One leucine sat in the middle of this site, on a target helix otherwise rich in alanines. The target was 5-formyltetrahydrofolate cyclo-ligase from Actinomycetota, possibly just one domain of it, and the binder was a 72-residue minibinder. Each structure and each effect on binding described here was predicted by a model, and none was measured at the bench.

The target sequence was: MRAELLAVRRSRTDRAAADAAVRAALALLAADLGTVAGYVPLPNEPGGALLPGLLASACRRLLLPVVRPDRDLDWAVYDGTLAPAGYGLSEPPGPRLGPAAITEAELVVVPAVAVDRSGVRLGRGGGSYDRALARVGPGTLLVAVLYPGELVDRLPAEHHDVRVHAVVTPDGLTRL

The starting binder was: KASLAKALKIAMKAVAKESGKDLSNDDFLKLAKNPKPTKEELEKFGKKHGFGISPKSFADVAFERLEKLLSR

Co-folded model of the target and the binder:
Amino acid sequence: MRAELLAVRRSRTDRAAADAAVRAALALLAADLGTVAGYVPLPNEPGGALLPGLLASACRRLLLPVVRPDRDLDWAVYDGTLAPAGYGLSEPPGPRLGPAAITEAELVVVPAVAVDRSGVRLGRGGGSYDRALARVGPGTLLVAVLYPGELVDRLPAEHHDVRVHAVVTPDGLTRL
Amino acid sequence: KASLAKALKIAMKAVAKESGKDLSNDDFLKLAKNPKPTKEELEKFGKKHGFGISPKSFADVAFERLEKLLSR
């Protein structure tokens, strides 16, 4: 399933318009919030390269992830710049705040390959977000970002996995 | 505490800066006077102003922000 969904993403021809729509929706959701935890999209991830800049313009403070050697996520404040981080990733170059910094977020924008109707998320397979999201309390809104067709009926679930509360696609926001 | 109108102004300015467009204050003031706009009213606002997303998508997200603000 993951490999097939990623292959569909690579073949998309409408990515720029889809990314712009997702960015605008996410900026509205994030606007004037104190702390938002975002992500730095890979080339075929929803939102595209402009997502961090747009979120940072909308919220008061944007945290972006730094992948640790143990695959947990550290966090740093986005200051308008990104540095190379290996494996084609980019990361914020500033001081690391620790993995628990995600708990300060009012909104977490979560990367996903697919999400099901119960909020189960299929990631890229590294497990980093499963560990990070386990720290988040009940007051934080967890929103996954998808392209059209990636909200599916059912995914295989580990019952200890954290479920997202909503998805954003180019077609709108869906509460789960 | 943030209002929906303030949040919309911030988001629309951020999106407009990306696209190079400016937006007027008059319609933000009308929205600010309505503390509980309906999803239909938000859809009309999004249709009029454009935002780089469909009027339905705009209304869905704006309404989510309103419900979160009212639940605080």

That leucine, target Leu28, was surrounded by the binder's Leu8 and Ala11 from helix 1, Phe51 from a loop, and Phe58 and Val61 from helix 4. Every variant was built on the best design so far, the parent, and compared with it.

The first change, K68N in helix 4, left the binder about as likely to bind, by the model. Lys68 had grazed target Leu141, and asparagine grazed target Arg175 instead. Binder Ile53 lost target Ala25 and binder Arg72 lost its salt bridge to target Glu106, without apparent cost. The parent stayed.

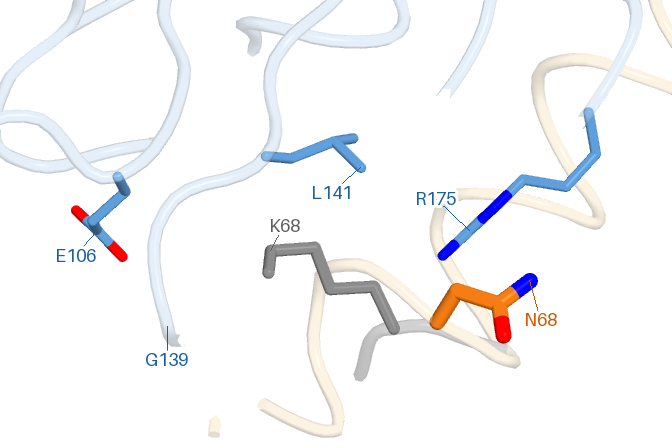
K68N is shown with the old side chain gray, the new one orange, and target Glu106, Leu141 and Arg175 blue. Only one of the repeated predictions is pictured each time, with dashes for its possible hydrogen bonds; the text goes by what most predictions agree on, which may be fewer bonds.

A7F with V15M, both in helix 1, made predicted binding less likely. Ala7 had rested on target Ala31, and Val15 against target Ala24 and Leu54. The variant could not be placed reliably, so crowding by the larger side chains was only a possibility.

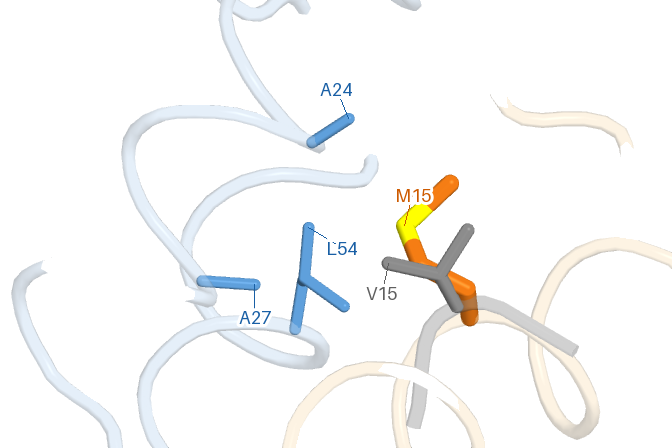
V15M appears beside target Ala24, Ala27 and Leu54.

With E18K and K30A, the model found binding far less likely. In helix 1, Glu18 had formed a salt bridge with target Arg23 and touched target Leu50, while Lys30 in helix 2 had no lasting target contact. No dependable arrangement emerged. A lysine facing an arginine suggested repulsion, although the two changes were not separated.

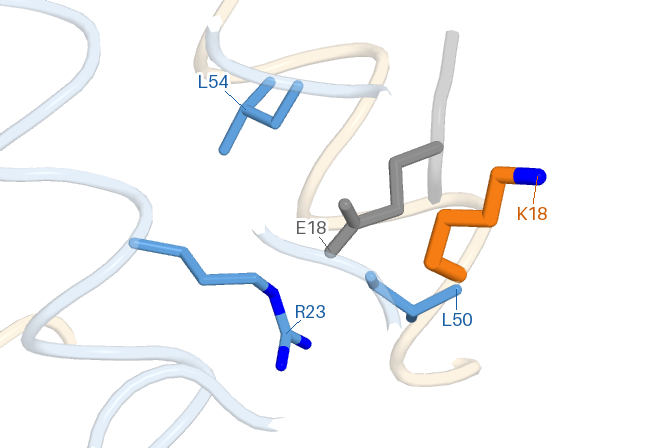
E18K is drawn with target Arg23, Leu50 and Leu54.

K68Y made no real difference to the modelled chance of binding. Where lysine had only brushed target Leu141, tyrosine lay against it and target Glu106, hydrogen bonding to the latter's backbone. The added contacts brought no evident benefit, and the change was not kept.

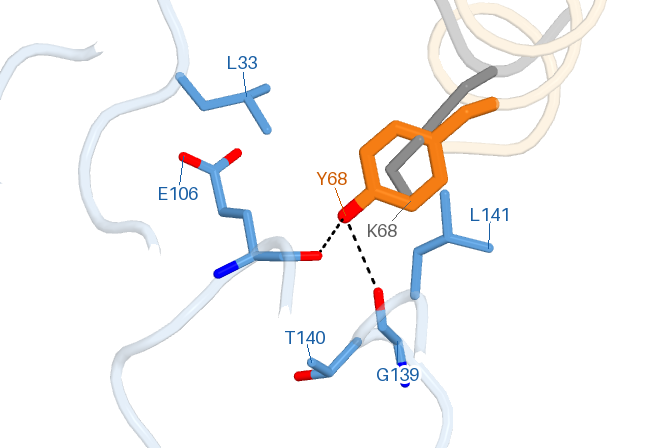
K68Y is shown near target Leu33, Glu106 and Leu141.

The variant carrying V61I and E67Q in helix 4 was more likely to bind, by the model. Isoleucine kept valine's contacts with target Ala25, Leu28 and Leu29 and also reached Leu173. Glu67 had skimmed target Arg175, whereas Gln67 had no regular partner. The extra carbon at 61 may have filled the hydrophobic patch better, but neither change was tested alone. Both entered the new parent.

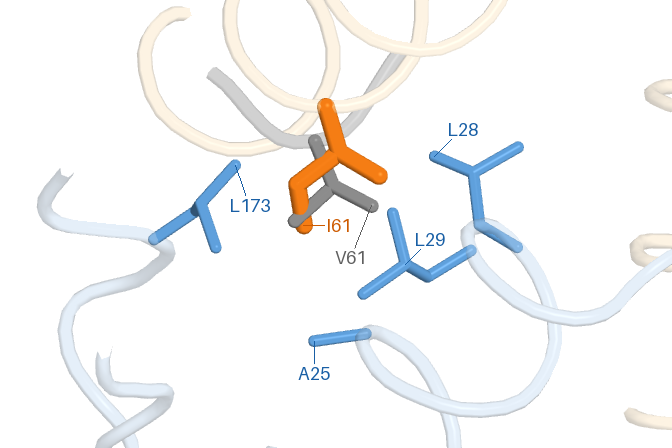
V61I appears among target Ala25, Leu28, Leu29 and Leu173.

Next came I10Y with E18F, and computed binding became far less likely. Ile10 in helix 1 had nestled against target Ala31, Asp32 and Ala58, and Glu18 had paired with target Arg23. The variant's placement was uncertain. Tyrosine may have been too bulky, and phenylalanine could not form a salt bridge.

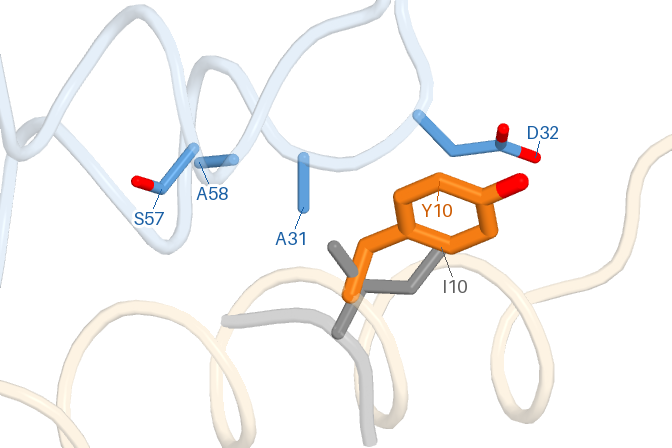
I10Y is drawn with target Ala31, Asp32, Ser57 and Ala58.

Pairing L8S with E18F left the binder much less likely to bind in the prediction, with no trustworthy position on the target. Leu8 had leaned on target Leu28, so a small polar serine plausibly gave up hydrophobic packing just as the charge at 18 disappeared.

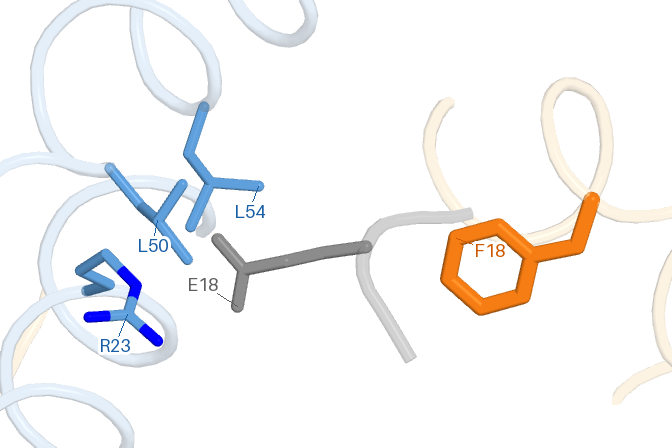
E18F, overlaid on the parent's pose, is shown with target Arg23, Leu50 and Leu54.

A14G in helix 1 and A62T in helix 4 lowered the modelled likelihood of binding. Ala14 had sat against target Ser57, but glycine only grazed that residue and target Leu54, and binder Ile10 lost target Ala31. Position 62 scarcely met target Leu28 either way. Glycine may have loosened both packing and helix, though threonine could have contributed.

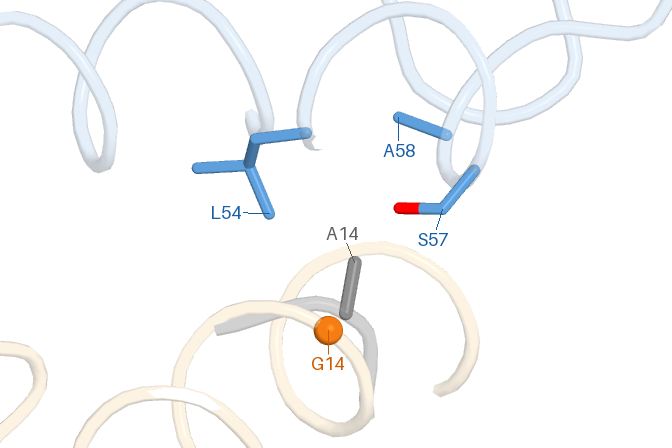
A14G appears beside target Leu54, Ser57 and Ala58.

For A11G with S57K, the prediction was that binding was far less likely. Ala11 had touched target Leu28, and the binder's own Ser57, in helix 4, had hydrogen bonded to the backbone of target Asp171. With no clear complex to inspect, the missing methyl and the long lysine both remained suspects.

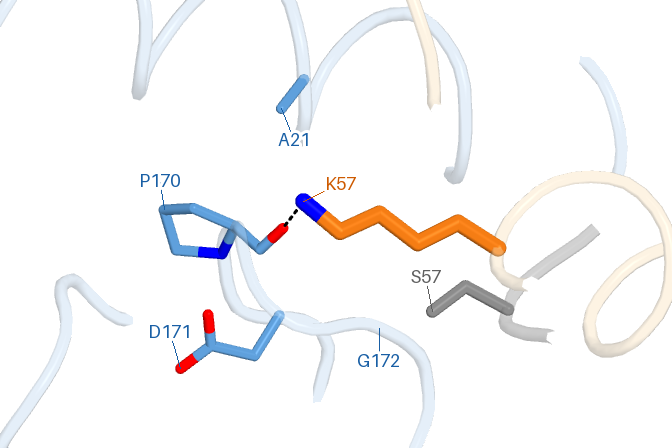
Binder S57K is drawn near target Pro170, Asp171 and Gly172.

F51K and E64R together were far less likely to yield binding, by the model. Phe51 had covered target Ala24 and Leu28. Glu64, in helix 4, had touched target Leu173 and formed a salt bridge with target Arg175. The new contacts were unresolved, but one change presumably put charge on a greasy surface and the other set two arginines together.

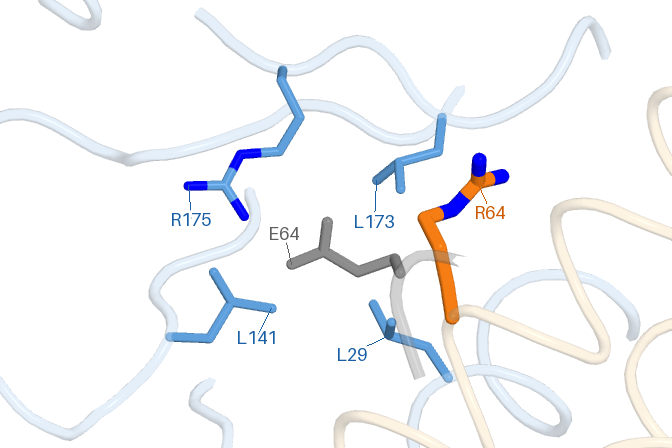
E64R, overlaid on the parent's pose, appears with target Leu29, Leu141, Leu173 and Arg175.

E64F, on its own, raised the predicted likelihood of binding. The salt bridge went, yet the ring still lay against target Leu173 and Arg175 and added Leu29 and Leu141. Binder Gln67 also gained a hydrogen bond to target Arg175. Covering these leucines was apparently worth more than the charge pair, and this variant became the parent.

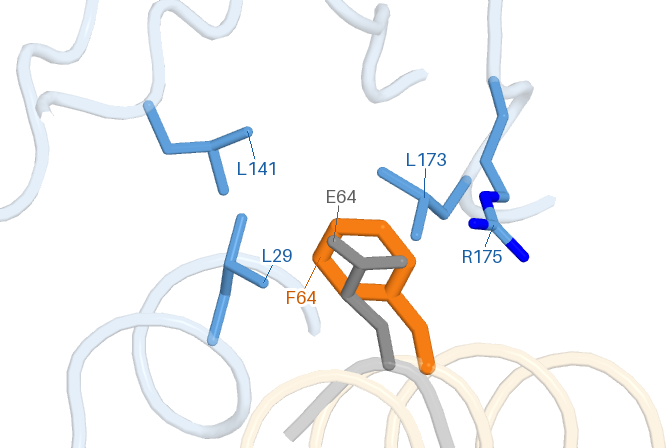
E64F is shown among target Leu29, Leu141, Leu173 and Arg175.

The model judged a variant with F45Y in helix 3 and K56A in helix 4 far less likely to bind. Neither position consistently touched the target before or after, so the contacts did not explain this result.

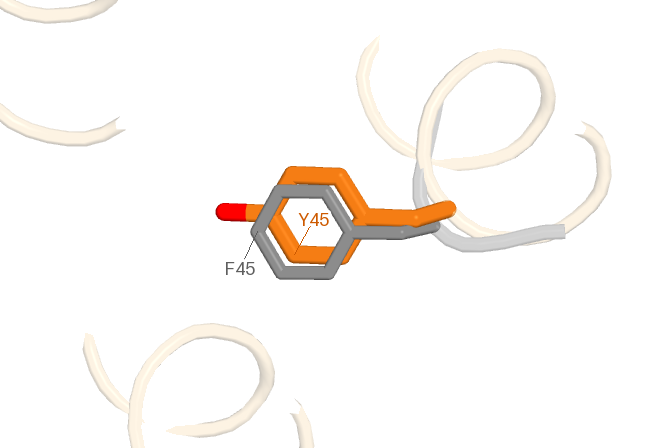
F45Y is shown with no target residue near enough to draw.

A11V plus E18R sharply reduced the computed chance of binding. Ala11 had fitted against target Leu28, while Glu18 had paired with target Arg23 and touched target Leu54. No reliable complex was found. Branched valine may have crowded the centre, and arginine may have repelled target Arg23.

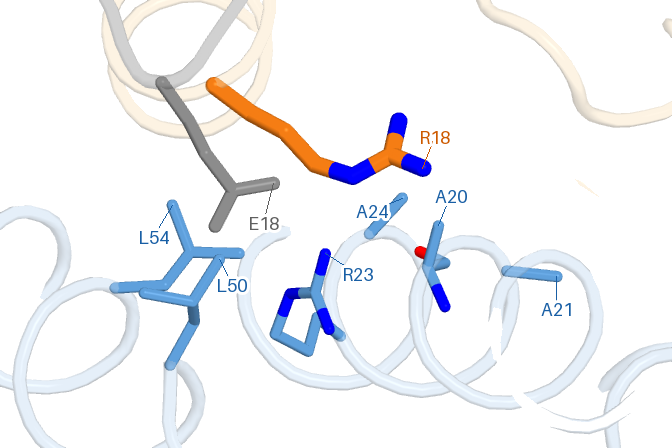
E18R, overlaid on the parent's pose, is drawn with target Arg23, Ala24, Leu50 and Leu54.

After S57A and K68R, the binder was more likely to bind, by the model. Position 57 traded its hydrogen bond for light contact with target Asp171 and Gly172. Arg68 settled on target Leu141, where this parent's lysine had found no stable contact, and binder Ile53 picked up target Ala25. Either change could have been responsible, and both were carried forward.

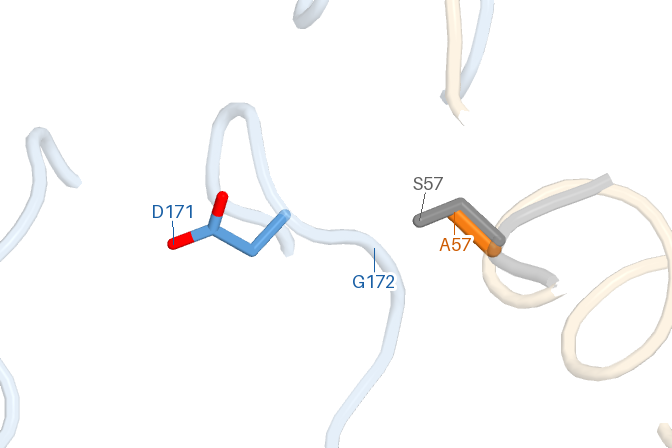
Binder S57A appears beside target Asp171 and Gly172.

I61V with F64Q made modelled binding far less likely. Valine touched the same target residues as isoleucine, but glutamine lost target Leu29 and Leu141. Binder Gln67 also lost its hydrogen bond, and binder Ala14 left target Ser57. The contacts pointed toward the missing ring, without isolating it.

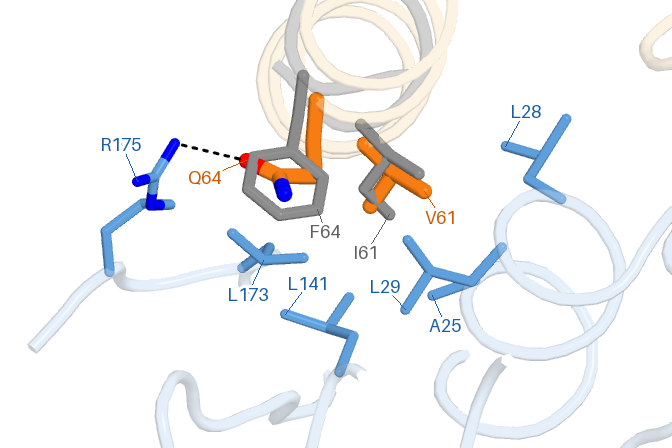
I61V and F64Q are shown with target Leu28, Leu29, Leu141, Leu173 and Arg175.

Combining E18Y and F64M gave a variant much less likely to bind in the model. Tyr18 lay on target Leu50 and Leu54 in place of the salt bridge, and Met64 kept the ring's neighbours except target Leu141. Binder Arg68 gained a hydrogen bond to the backbone of target Gly139, while binder Val15 lost target Leu54. The new contacts seemingly could not repay the losses.

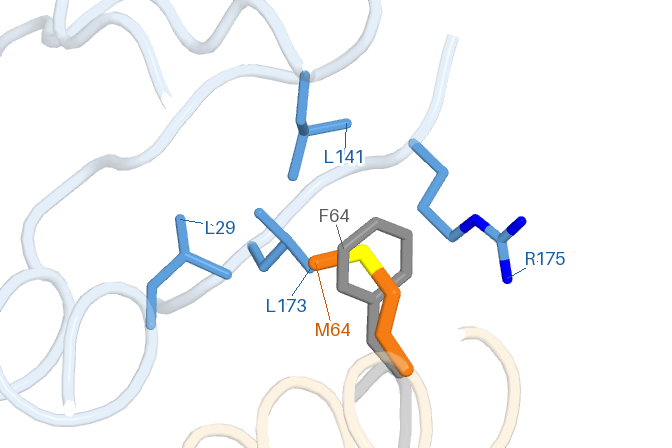
F64M is drawn among target Leu29, Leu141, Leu173 and Arg175.

The best design therefore carried S57A, V61I, E64F, E67Q and K68R. It had a confidently predicted interface and was far more likely to bind than the start, by the model.

Its sequence was: KASLAKALKIAMKAVAKESGKDLSNDDFLKLAKNPKPTKEELEKFGKKHGFGISPKAFADIAFFRLQRLLSR

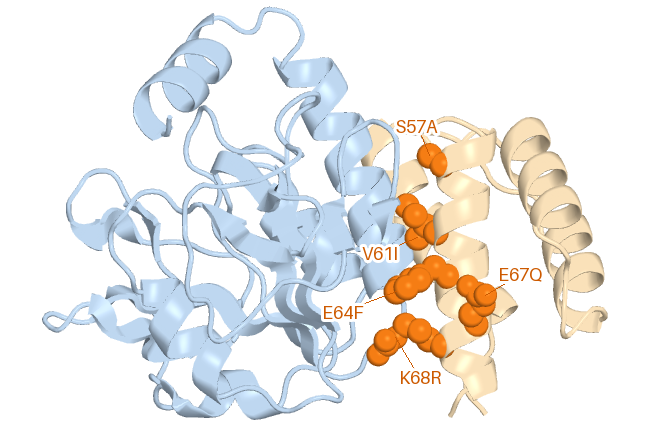
The whole final complex is shown with the target pale blue, the binder pale orange, and side chains that differ from the start as orange spheres.

So what did this target want? The predictions favored a hydrophobic cover over target Leu28 and its neighbours, supplied by binder Leu8, Ile10, Val15, Phe51, Ile53, Phe58 and Ile61, with small alanines at 7, 11 and 14. The clearest single lesson was phenylalanine at binder position 64, spanning target Leu29, Leu141 and Leu173. Around that core, the favored design paired binder Glu18 with target Arg23 and binder Lys6 with target Asp32, while binder Arg65 hydrogen bonded to the target's backbone and binder Gln67 to target Arg175. Binder Ala57 and Arg68 were favored as a pair.

The predictions went against every variant that replaced binder Glu18, put bulk or glycine in the close-fitting face of helix 1, or made a core hydrophobic residue polar. Those changes always came with a second one, so they marked things to avoid rather than proven individual causes.